# Substitutions in a minibinder against a DUF4280 protein

Target, a bacterial DUF4280 domain-containing protein: MPPVVCENATCMCAAGTAPQPLSVTSQMIYKIDGMKVATIMDMTPGVNLKPFGTCNILTASASGVPTPCVPAPVGPWQPGSVVQGVMGLKVLTIPATVNCGVGGVISVVQPNNIIEQSV

Starting binder, 71 residues in three helices: DNYYERVIKQLKKAAKSPKLIKLLLRVLKIARKILKEQLKFFPNDPIVRREAKKWLKFIEKAIKWLEKKLQ

Predicted complex (target, then binder):
Amino acid sequence: MPPVVCENATCMCAAGTAPQPLSVTSQMIYKIDGMKVATIMDMTPGVNLKPFGTCNILTASASGVPTPCVPAPVGPWQPGSVVQGVMGLKVLTIPATVNCGVGGVISVVQPNNIIEQSV
Amino acid sequence: DNYYERVIKQLKKAAKSPKLIKLLLRVLKIARKILKEQLKFFPNDPIVRREAKKWLKFIEKAIKWLEKKLQ
């Protein structure tokens, strides 16, 4: 069974320079060890996904001037759990990616320390 | 919030060429669209609504400034 993603999971954009914790806002009922379970809809710019430092794609377009990340995740996280749902939303599991409108790929790199310990 | 203002201020400093300004406008308009759609989907959480509106306000300010810069 793929690892479930919980709030404060570590996210990173392939074009980014800094990781960011995932906030979970799509549901508040299902928790693992007190942490909210993320769904494929937890990808709101500025809320669930904050800027990943600077963006290498935007920086290249700026002739090397460091340019901040503008997270523009297009669509829900993919692929999500095929068997688990919360309130009609697919549970977010590893691997999880969402494309940014800039061209980078945002992924969950660590789903939560509790899941890693139970493996 | 100071964090969002710092991000927008850094974008304004980097936006020197028309090519980059046009790219930033396209990306900010995508982020604005996604924010507005998500706000419709999750309207009842006051923390989510407040944070989304803050980010939307800074995005709108950045778009307006960048469009003026292209003139």

The site consists mostly of loops rich in proline and other nonpolar residues. Binder helix 1 lies against target Pro51 and Pro68. Helix 2 runs from a target helix bearing Leu58, past Val70 and Pro45, to Met41. The following binder loop and helix 3 meet target Thr25, Gly46 and Val47.

All structures and binding effects here are computed, and none is measured. Each variant is built on and compared with the incumbent, the best design so far.

## The target's proline-rich loops and Thr25

Variant 1 changes leucine 11 to isoleucine and leucine 35 to glutamine. Binder Leu11 rests on target Pro68 and Val70, and Leu35 on target Pro45. The pair is predicted to diminish binding sharply. The binder cannot be placed reliably, so there are no new contacts to interpret. A polar amide beside proline or a β-branched residue in helix 1 could be responsible.

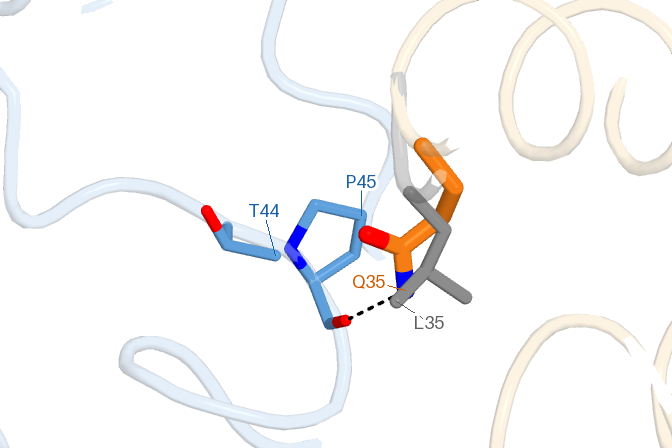
Leucine 35 to glutamine, with the old side chain gray, the new one orange, and target Thr44 and Pro45 blue. Throughout, dashed lines are the polar contacts of just the one model drawn; the text follows the consensus of the predictions, so the two can differ.

Variant 2 changes phenylalanine 42 to tyrosine and valine 48 to glycine. Binder Phe42 touches target Ser26 and Met41, while Val48 meets target Thr25. The result is about level by the score, and neither substitution is kept. Tyr42 hydrogen-bonds to target Thr25 and Thr44, whereas Gly48 only grazes the surface. The new polar contacts may offset the lost packing.

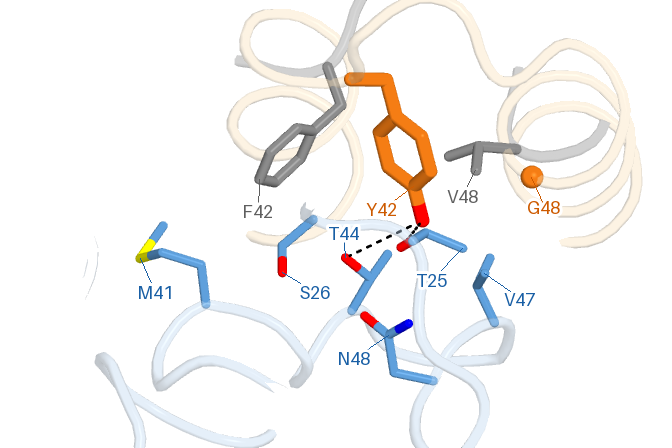
Phenylalanine 42 to tyrosine and valine 48 to glycine, near target Thr25, Ser26, Met41, Thr44 and Val47.

Variant 3 takes tyrosine 4 to alanine and isoleucine 30 to alanine. Binder Tyr4 hydrogen-bonds to target Lys50 and the Gly46 backbone, and Ile30 lies on target Ala72. Predicted binding is essentially unchanged, so the incumbent stays. Neither alanine holds a stable contact, which suggests that the original side chains contribute little on balance.

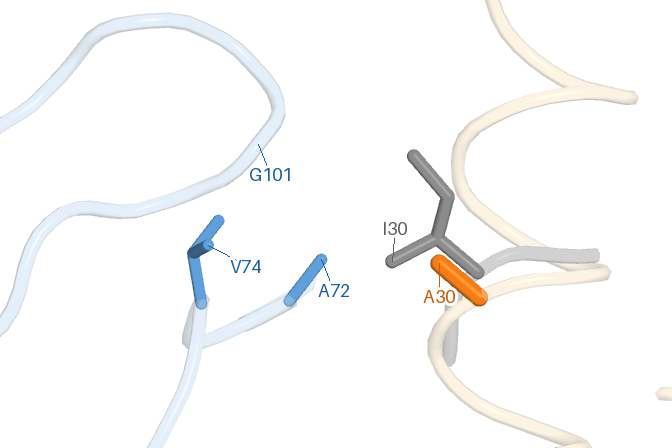
Isoleucine 30 to alanine, beside target Ala72, Val74 and Gly101.

Variant 4 combines alanine 31 to phenylalanine with phenylalanine 42 to serine. Binder Ala31 just brushes target Pro45, Pro71 and Ala72, while Phe42 covers target Ser26 and Met41. It performs comparably in silico and is set aside. Phe31 reaches target Pro45, Gly46 and Pro71, but Ser42 disengages and binder Gln38 loses its hydrogen bond to the target Met41 backbone. Gains and losses may cancel.

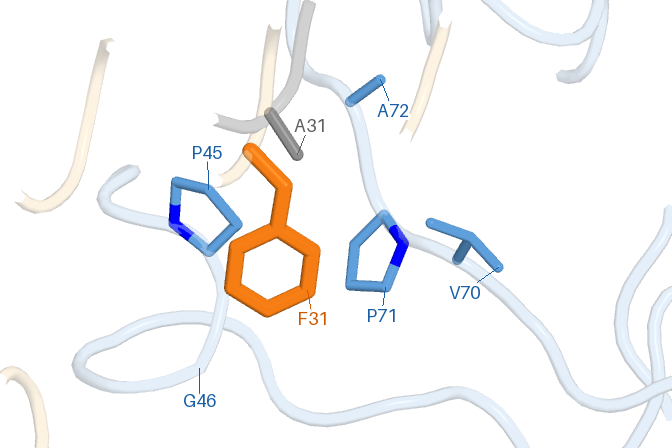
Alanine 31 to phenylalanine, among target Pro45, Gly46, Pro71 and Ala72.

## Around target Met41 and Thr44

Variant 5 changes phenylalanine 41 to leucine at the end of helix 2, where the ring contacts target Met41 and Leu89. Predicted binding hardly moves, and the incumbent stands. Leu41 only skims target Met41, while binder Ile47 picks up target Thr25. The ring appears replaceable.

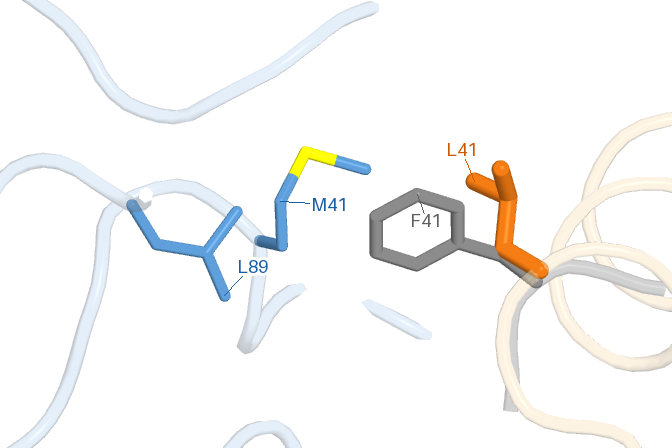
Phenylalanine 41 to leucine, next to target Met41 and Leu89.

Variant 6 changes glutamine 38 to leucine. Binder Gln38 sits against target Thr44 and hydrogen-bonds to both it and the target Met41 backbone. The variant is inferior by the score. Leu38 still touches target Thr44, but its side chain cannot hydrogen-bond, and binder Leu35 and Phe41 lose their packing. The amide probably helps hold this end of helix 2 against the target loop.

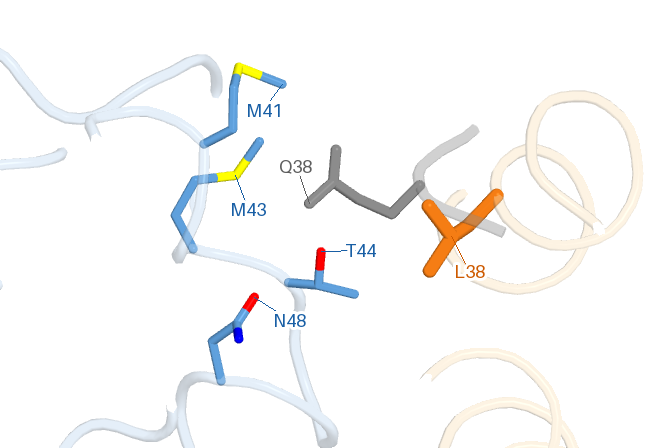
Glutamine 38 to leucine, facing target Met41, Met43 and Thr44.

## The Pro68–Val70 stretch and the Thr25–Val47 patch

Variant 7 changes leucine 11 to asparagine and phenylalanine 41 to isoleucine. The leucine contacts target Pro68 and Val70, and the phenylalanine target Met41 and Leu89. This pair underperforms in silico. Asn11 retains only target Pro68, and Ile41 has no lasting contact. Since leucine is tolerated at binder position 41, a polar residue on the nonpolar patch at position 11 is the likelier cause, though it is not tested alone.

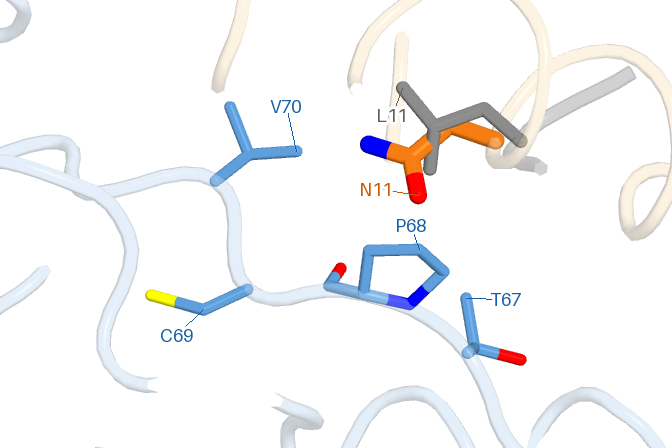
Leucine 11 to asparagine, alongside target Thr67, Pro68 and Val70.

Variant 8 takes valine 48 to leucine in helix 3, where the valine touches target Thr25. The substitution is predicted to boost binding, and this variant becomes the incumbent. Leu48 keeps target Thr25 and extends to target Thr44 and Val47, while binder Asp45 and Ile47 also settle against Thr25. Leucine's longer reach probably bridges the two target loops, and it generally suits a helix better than valine.

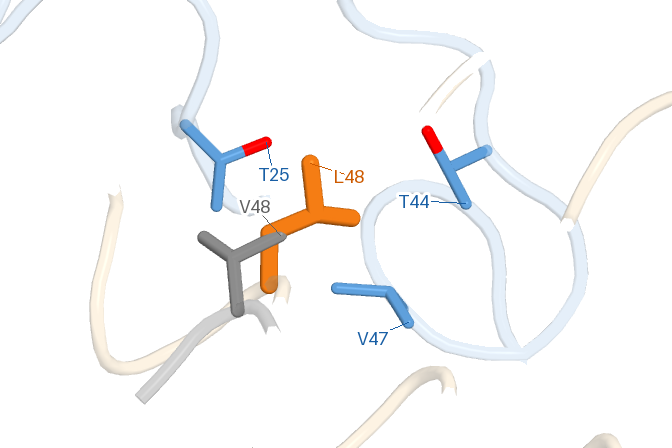
Valine 48 to leucine, with target Thr25, Thr44 and Val47.

Variant 9 changes valine 27 to phenylalanine and alanine 52 to histidine. Binder Val27 nestles against target Val70 and Val102, and Ala52 scarcely reaches target Val47. The variant is far inferior by the score, and no trustworthy bound arrangement emerges. Both substitutions add bulky rings, so crowding is plausible, but no contacts are available to confirm it.

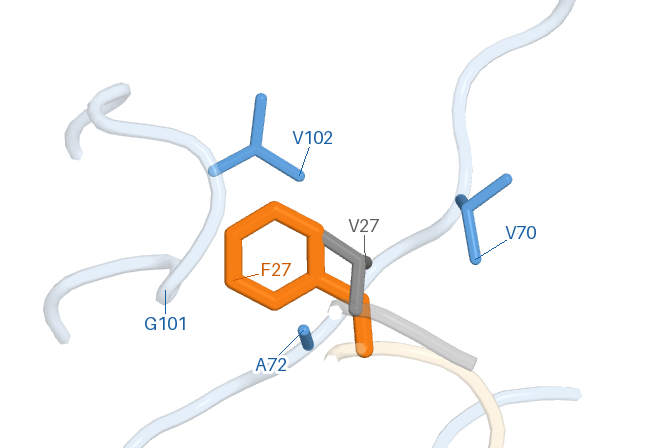
Valine 27 to phenylalanine, near target Val70, Ala72, Gly101 and Val102.

## Binder helix 3 and the loop before it

Variant 10 pairs aspartate 45 to asparagine with tryptophan 55 to phenylalanine. In the incumbent, binder Asp45 contacts target Thr25, and Trp55 lies on target Gly46. The variant outperforms in silico, and both substitutions carry forward. Asn45 hydrogen-bonds to the target Thr25 backbone, and Phe55 covers target Pro45, Gly46 and Pro71. Binder Ala31 and Ile34 also gain contact with target Ala72. The smaller ring may fit better among the prolines, and the amide can donate a hydrogen bond where aspartate cannot, but their contributions are not separated.

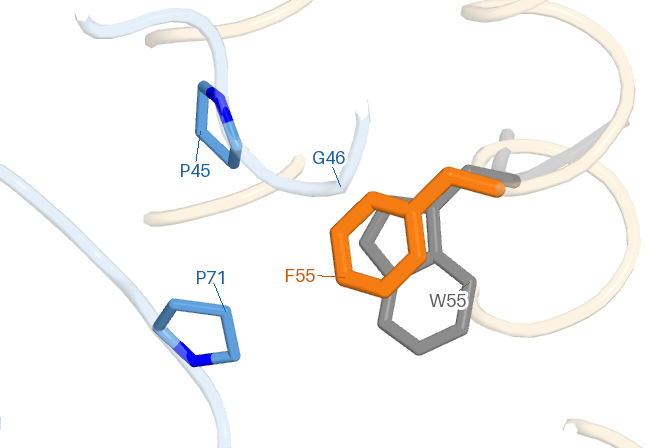
Tryptophan 55 to phenylalanine, against target Pro45, Gly46 and Pro71.

Variant 11 changes leucine 48 to alanine and phenylalanine 55 to valine. Binder Leu48 currently touches target Thr44 and Val47, and Phe55 spans target Pro45, Gly46 and Pro71. Together the substitutions are predicted to diminish binding. Ala48 reaches only target Thr25, and Val55 only target Gly46. The shorter side chains likely leave this surface underpacked.

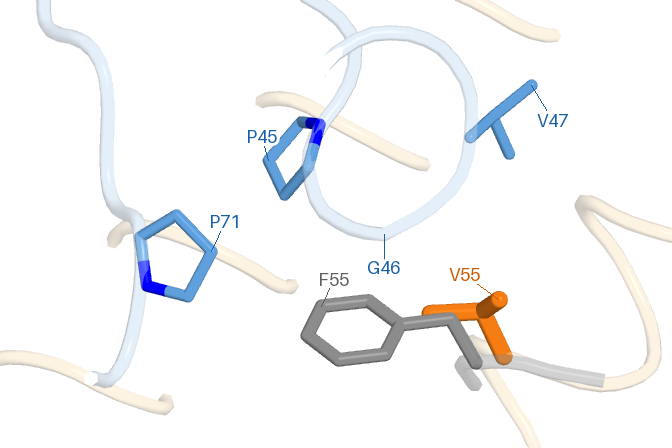
Phenylalanine 55 to valine, beside target Pro45, Gly46, Val47 and Pro71.

## Along binder helices 1 and 2

Variant 12 takes glutamine 10 to glycine, removing a side chain that leans on target Pro68. It roughly ties with the incumbent by the score and is not adopted. Gly10 makes only glancing contact with that proline, so the glutamine's packing seems dispensable.

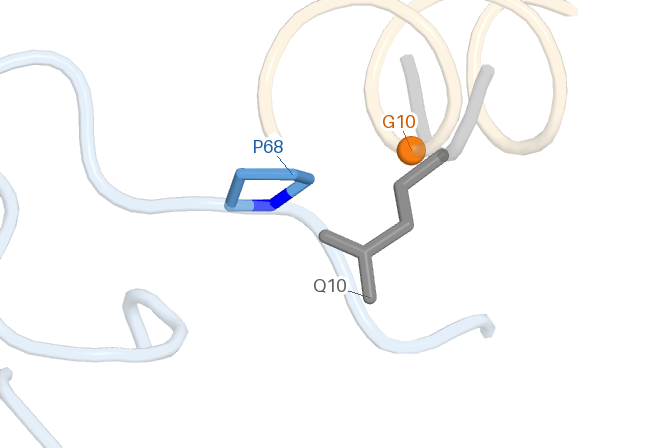
Glutamine 10 to glycine, next to target Pro68.

Variant 13 changes isoleucine 34 to leucine and glutamine 38 to valine. Binder Ile34 fits against target Pro45, Ala72, Pro73 and Val74. Gln38 contacts target Met43 and hydrogen-bonds to target Thr44 and the Met41 backbone. In silico, the variant underperforms. Leu34 trades target Ala72 and Val74 for Met43, and Val38 hardly reaches the target. Losing the amide may be explanation enough, as in variant 6, so the effect of Leu34 is uncertain.

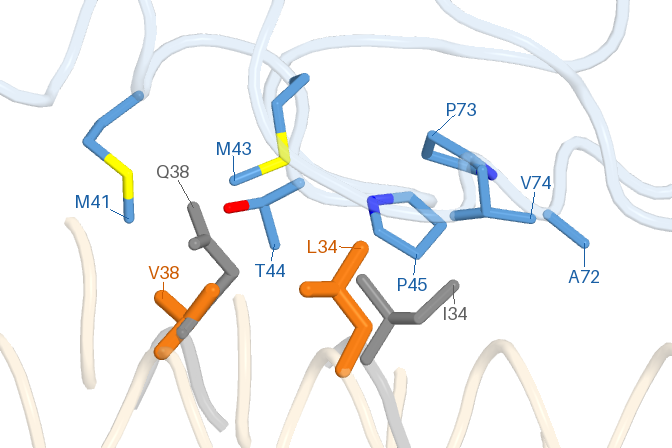
Isoleucine 34 to leucine and glutamine 38 to valine, among target Met41, Met43, Thr44, Pro45, Ala72, Pro73 and Val74.

Variant 14 changes valine 7 to isoleucine and leucine 20 to alanine. Binder Val7 rests on target Pro68, and Leu20 on target Ala62. The variant is superior by the score and becomes the incumbent. Both new residues keep the same partners, while binder Leu23, Val27 and Ile30 gain target Val102, Leu58 and Gly101, respectively. A smaller residue at position 20 may let helix 2 settle closer, although the added bulk of Ile7 could also contribute.

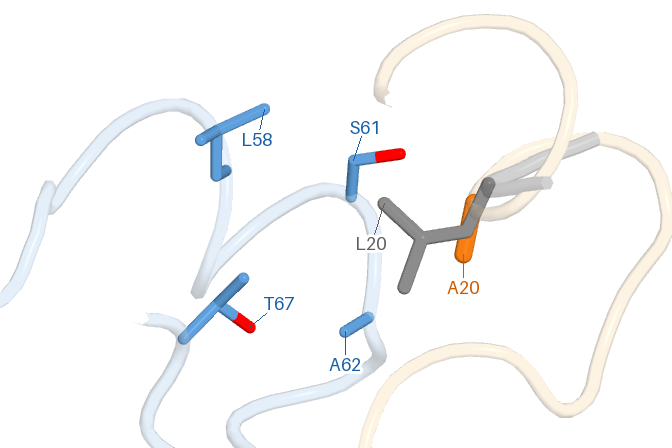
Leucine 20 to alanine, near target Leu58, Ser61, Ala62 and Thr67.

Variant 15 takes alanine 31 to valine in the middle of helix 2, where the alanine now contacts target Ala72. This is predicted to diminish binding. Val31 adds target Pro45, but binder Ala14, Leu23 and Val27 lose target Val65, Val102 and Leu58, respectively. Branching close to the backbone may nudge the helix out of place. Size alone is an incomplete explanation, since variant 4 accommodates phenylalanine here in a different background.

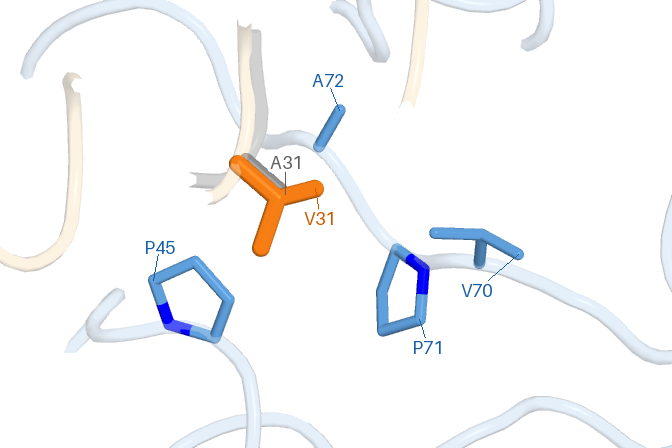
Alanine 31 to valine, facing target Pro45, Val70, Pro71 and Ala72.

Variant 16 combines alanine 31 to leucine with glutamine 38 to methionine. The alanine touches target Ala72, and the glutamine hydrogen-bonds to target Thr44 and the Met41 backbone. The variant underperforms in silico by a wide margin. Leu31 meets target Pro45, Val70 and Ala72, and Met38 lies along target Met41, Met43 and Thr44 without hydrogen bonds. Binder Ala14, Ala20 and Leu23 lose contacts. Extra local packing apparently cannot make up for the missing amide and a poorer fit farther away.

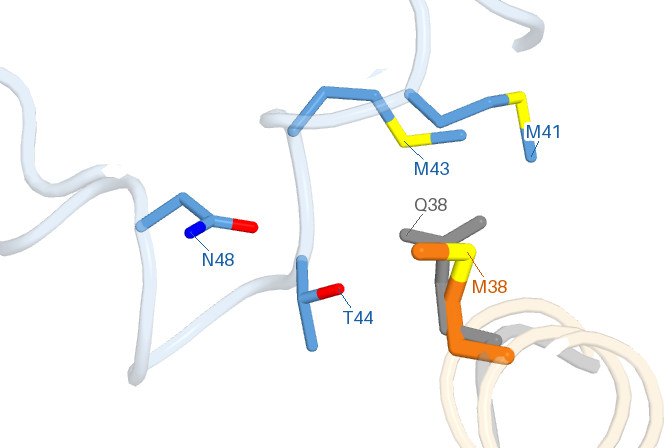
Glutamine 38 to methionine, with target Met41, Met43 and Thr44.

Variant 17 changes lysine 19 to glutamine and leucine 24 to tryptophan. Binder Lys19 lightly brushes target Ser61, and Leu24 sits on target Leu58. The pair is predicted to diminish binding greatly. Gln19 has no persistent contact, while Trp24 keeps target Leu58 and adds Thr67. Binder Leu11, Leu23 and Val27 lose target Pro68, Val102 and Leu58, respectively. The large indole may wedge the surfaces apart, though an effect of removing the lysine cannot be excluded.

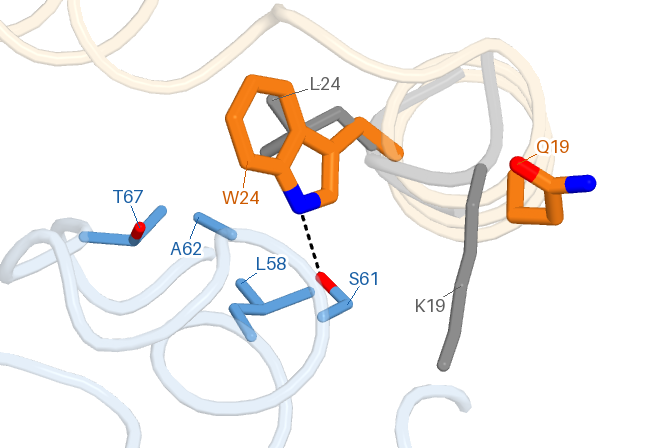
Leucine 24 to tryptophan and lysine 19 to glutamine, around target Leu58, Ser61, Ala62 and Thr67.

## The whole interface

The best design is variant 14, which is far superior to the start by the score and has a confidently predicted interface. It carries valine 7 to isoleucine, leucine 20 to alanine, aspartate 45 to asparagine, valine 48 to leucine and tryptophan 55 to phenylalanine.

Final binder: DNYYERIIKQLKKAAKSPKAIKLLLRVLKIARKILKEQLKFFPNNPILRREAKKFLKFIEKAIKWLEKKLQ

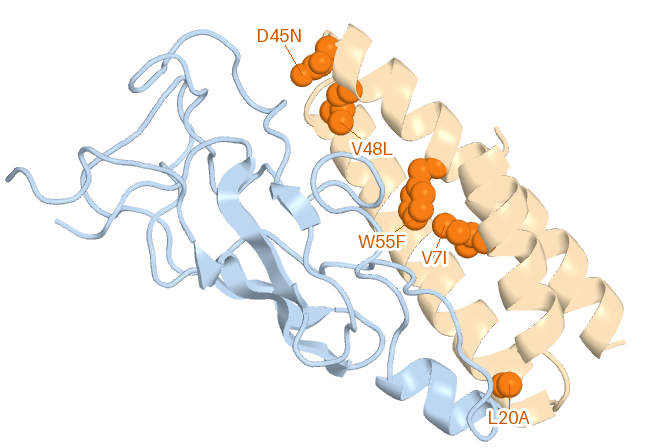
The final complex, with the target pale blue, the binder pale orange and the side chains that differ from the start as orange spheres.

The predictions favor a close-fitting, mostly nonpolar binder face. Ile7 and Leu11 cover target Pro68. Binder Leu23, Leu24 and Val27 meet the patch formed by target Leu58, Val70 and Val102, and Ile34 spans the target's Pro45 and Pro73 loops. Alanine suits binder position 31 and, in combination with Ile7, position 20. On helix 3, leucine at 48 is the only gain traced to a single substitution, while phenylalanine at 55 is favored together with asparagine at 45.

The favored polar contacts come from neutral amides: binder Gln38 bonds to target Thr44 and the Met41 backbone, and binder Asn45 to the target Thr25 backbone. Binder positions 4, 10, 30, 41 and 42 appear more forgiving.

The predictions argue against a nonpolar residue at binder position 38, valine at 31, and shortening 48 and 55 together. Paired substitutions also suggest avoiding polar residues at 11 and 35 and large rings at 24 and 27. A side chain that adds local contacts can still lower predicted binding when the rest of the binder loses its fit.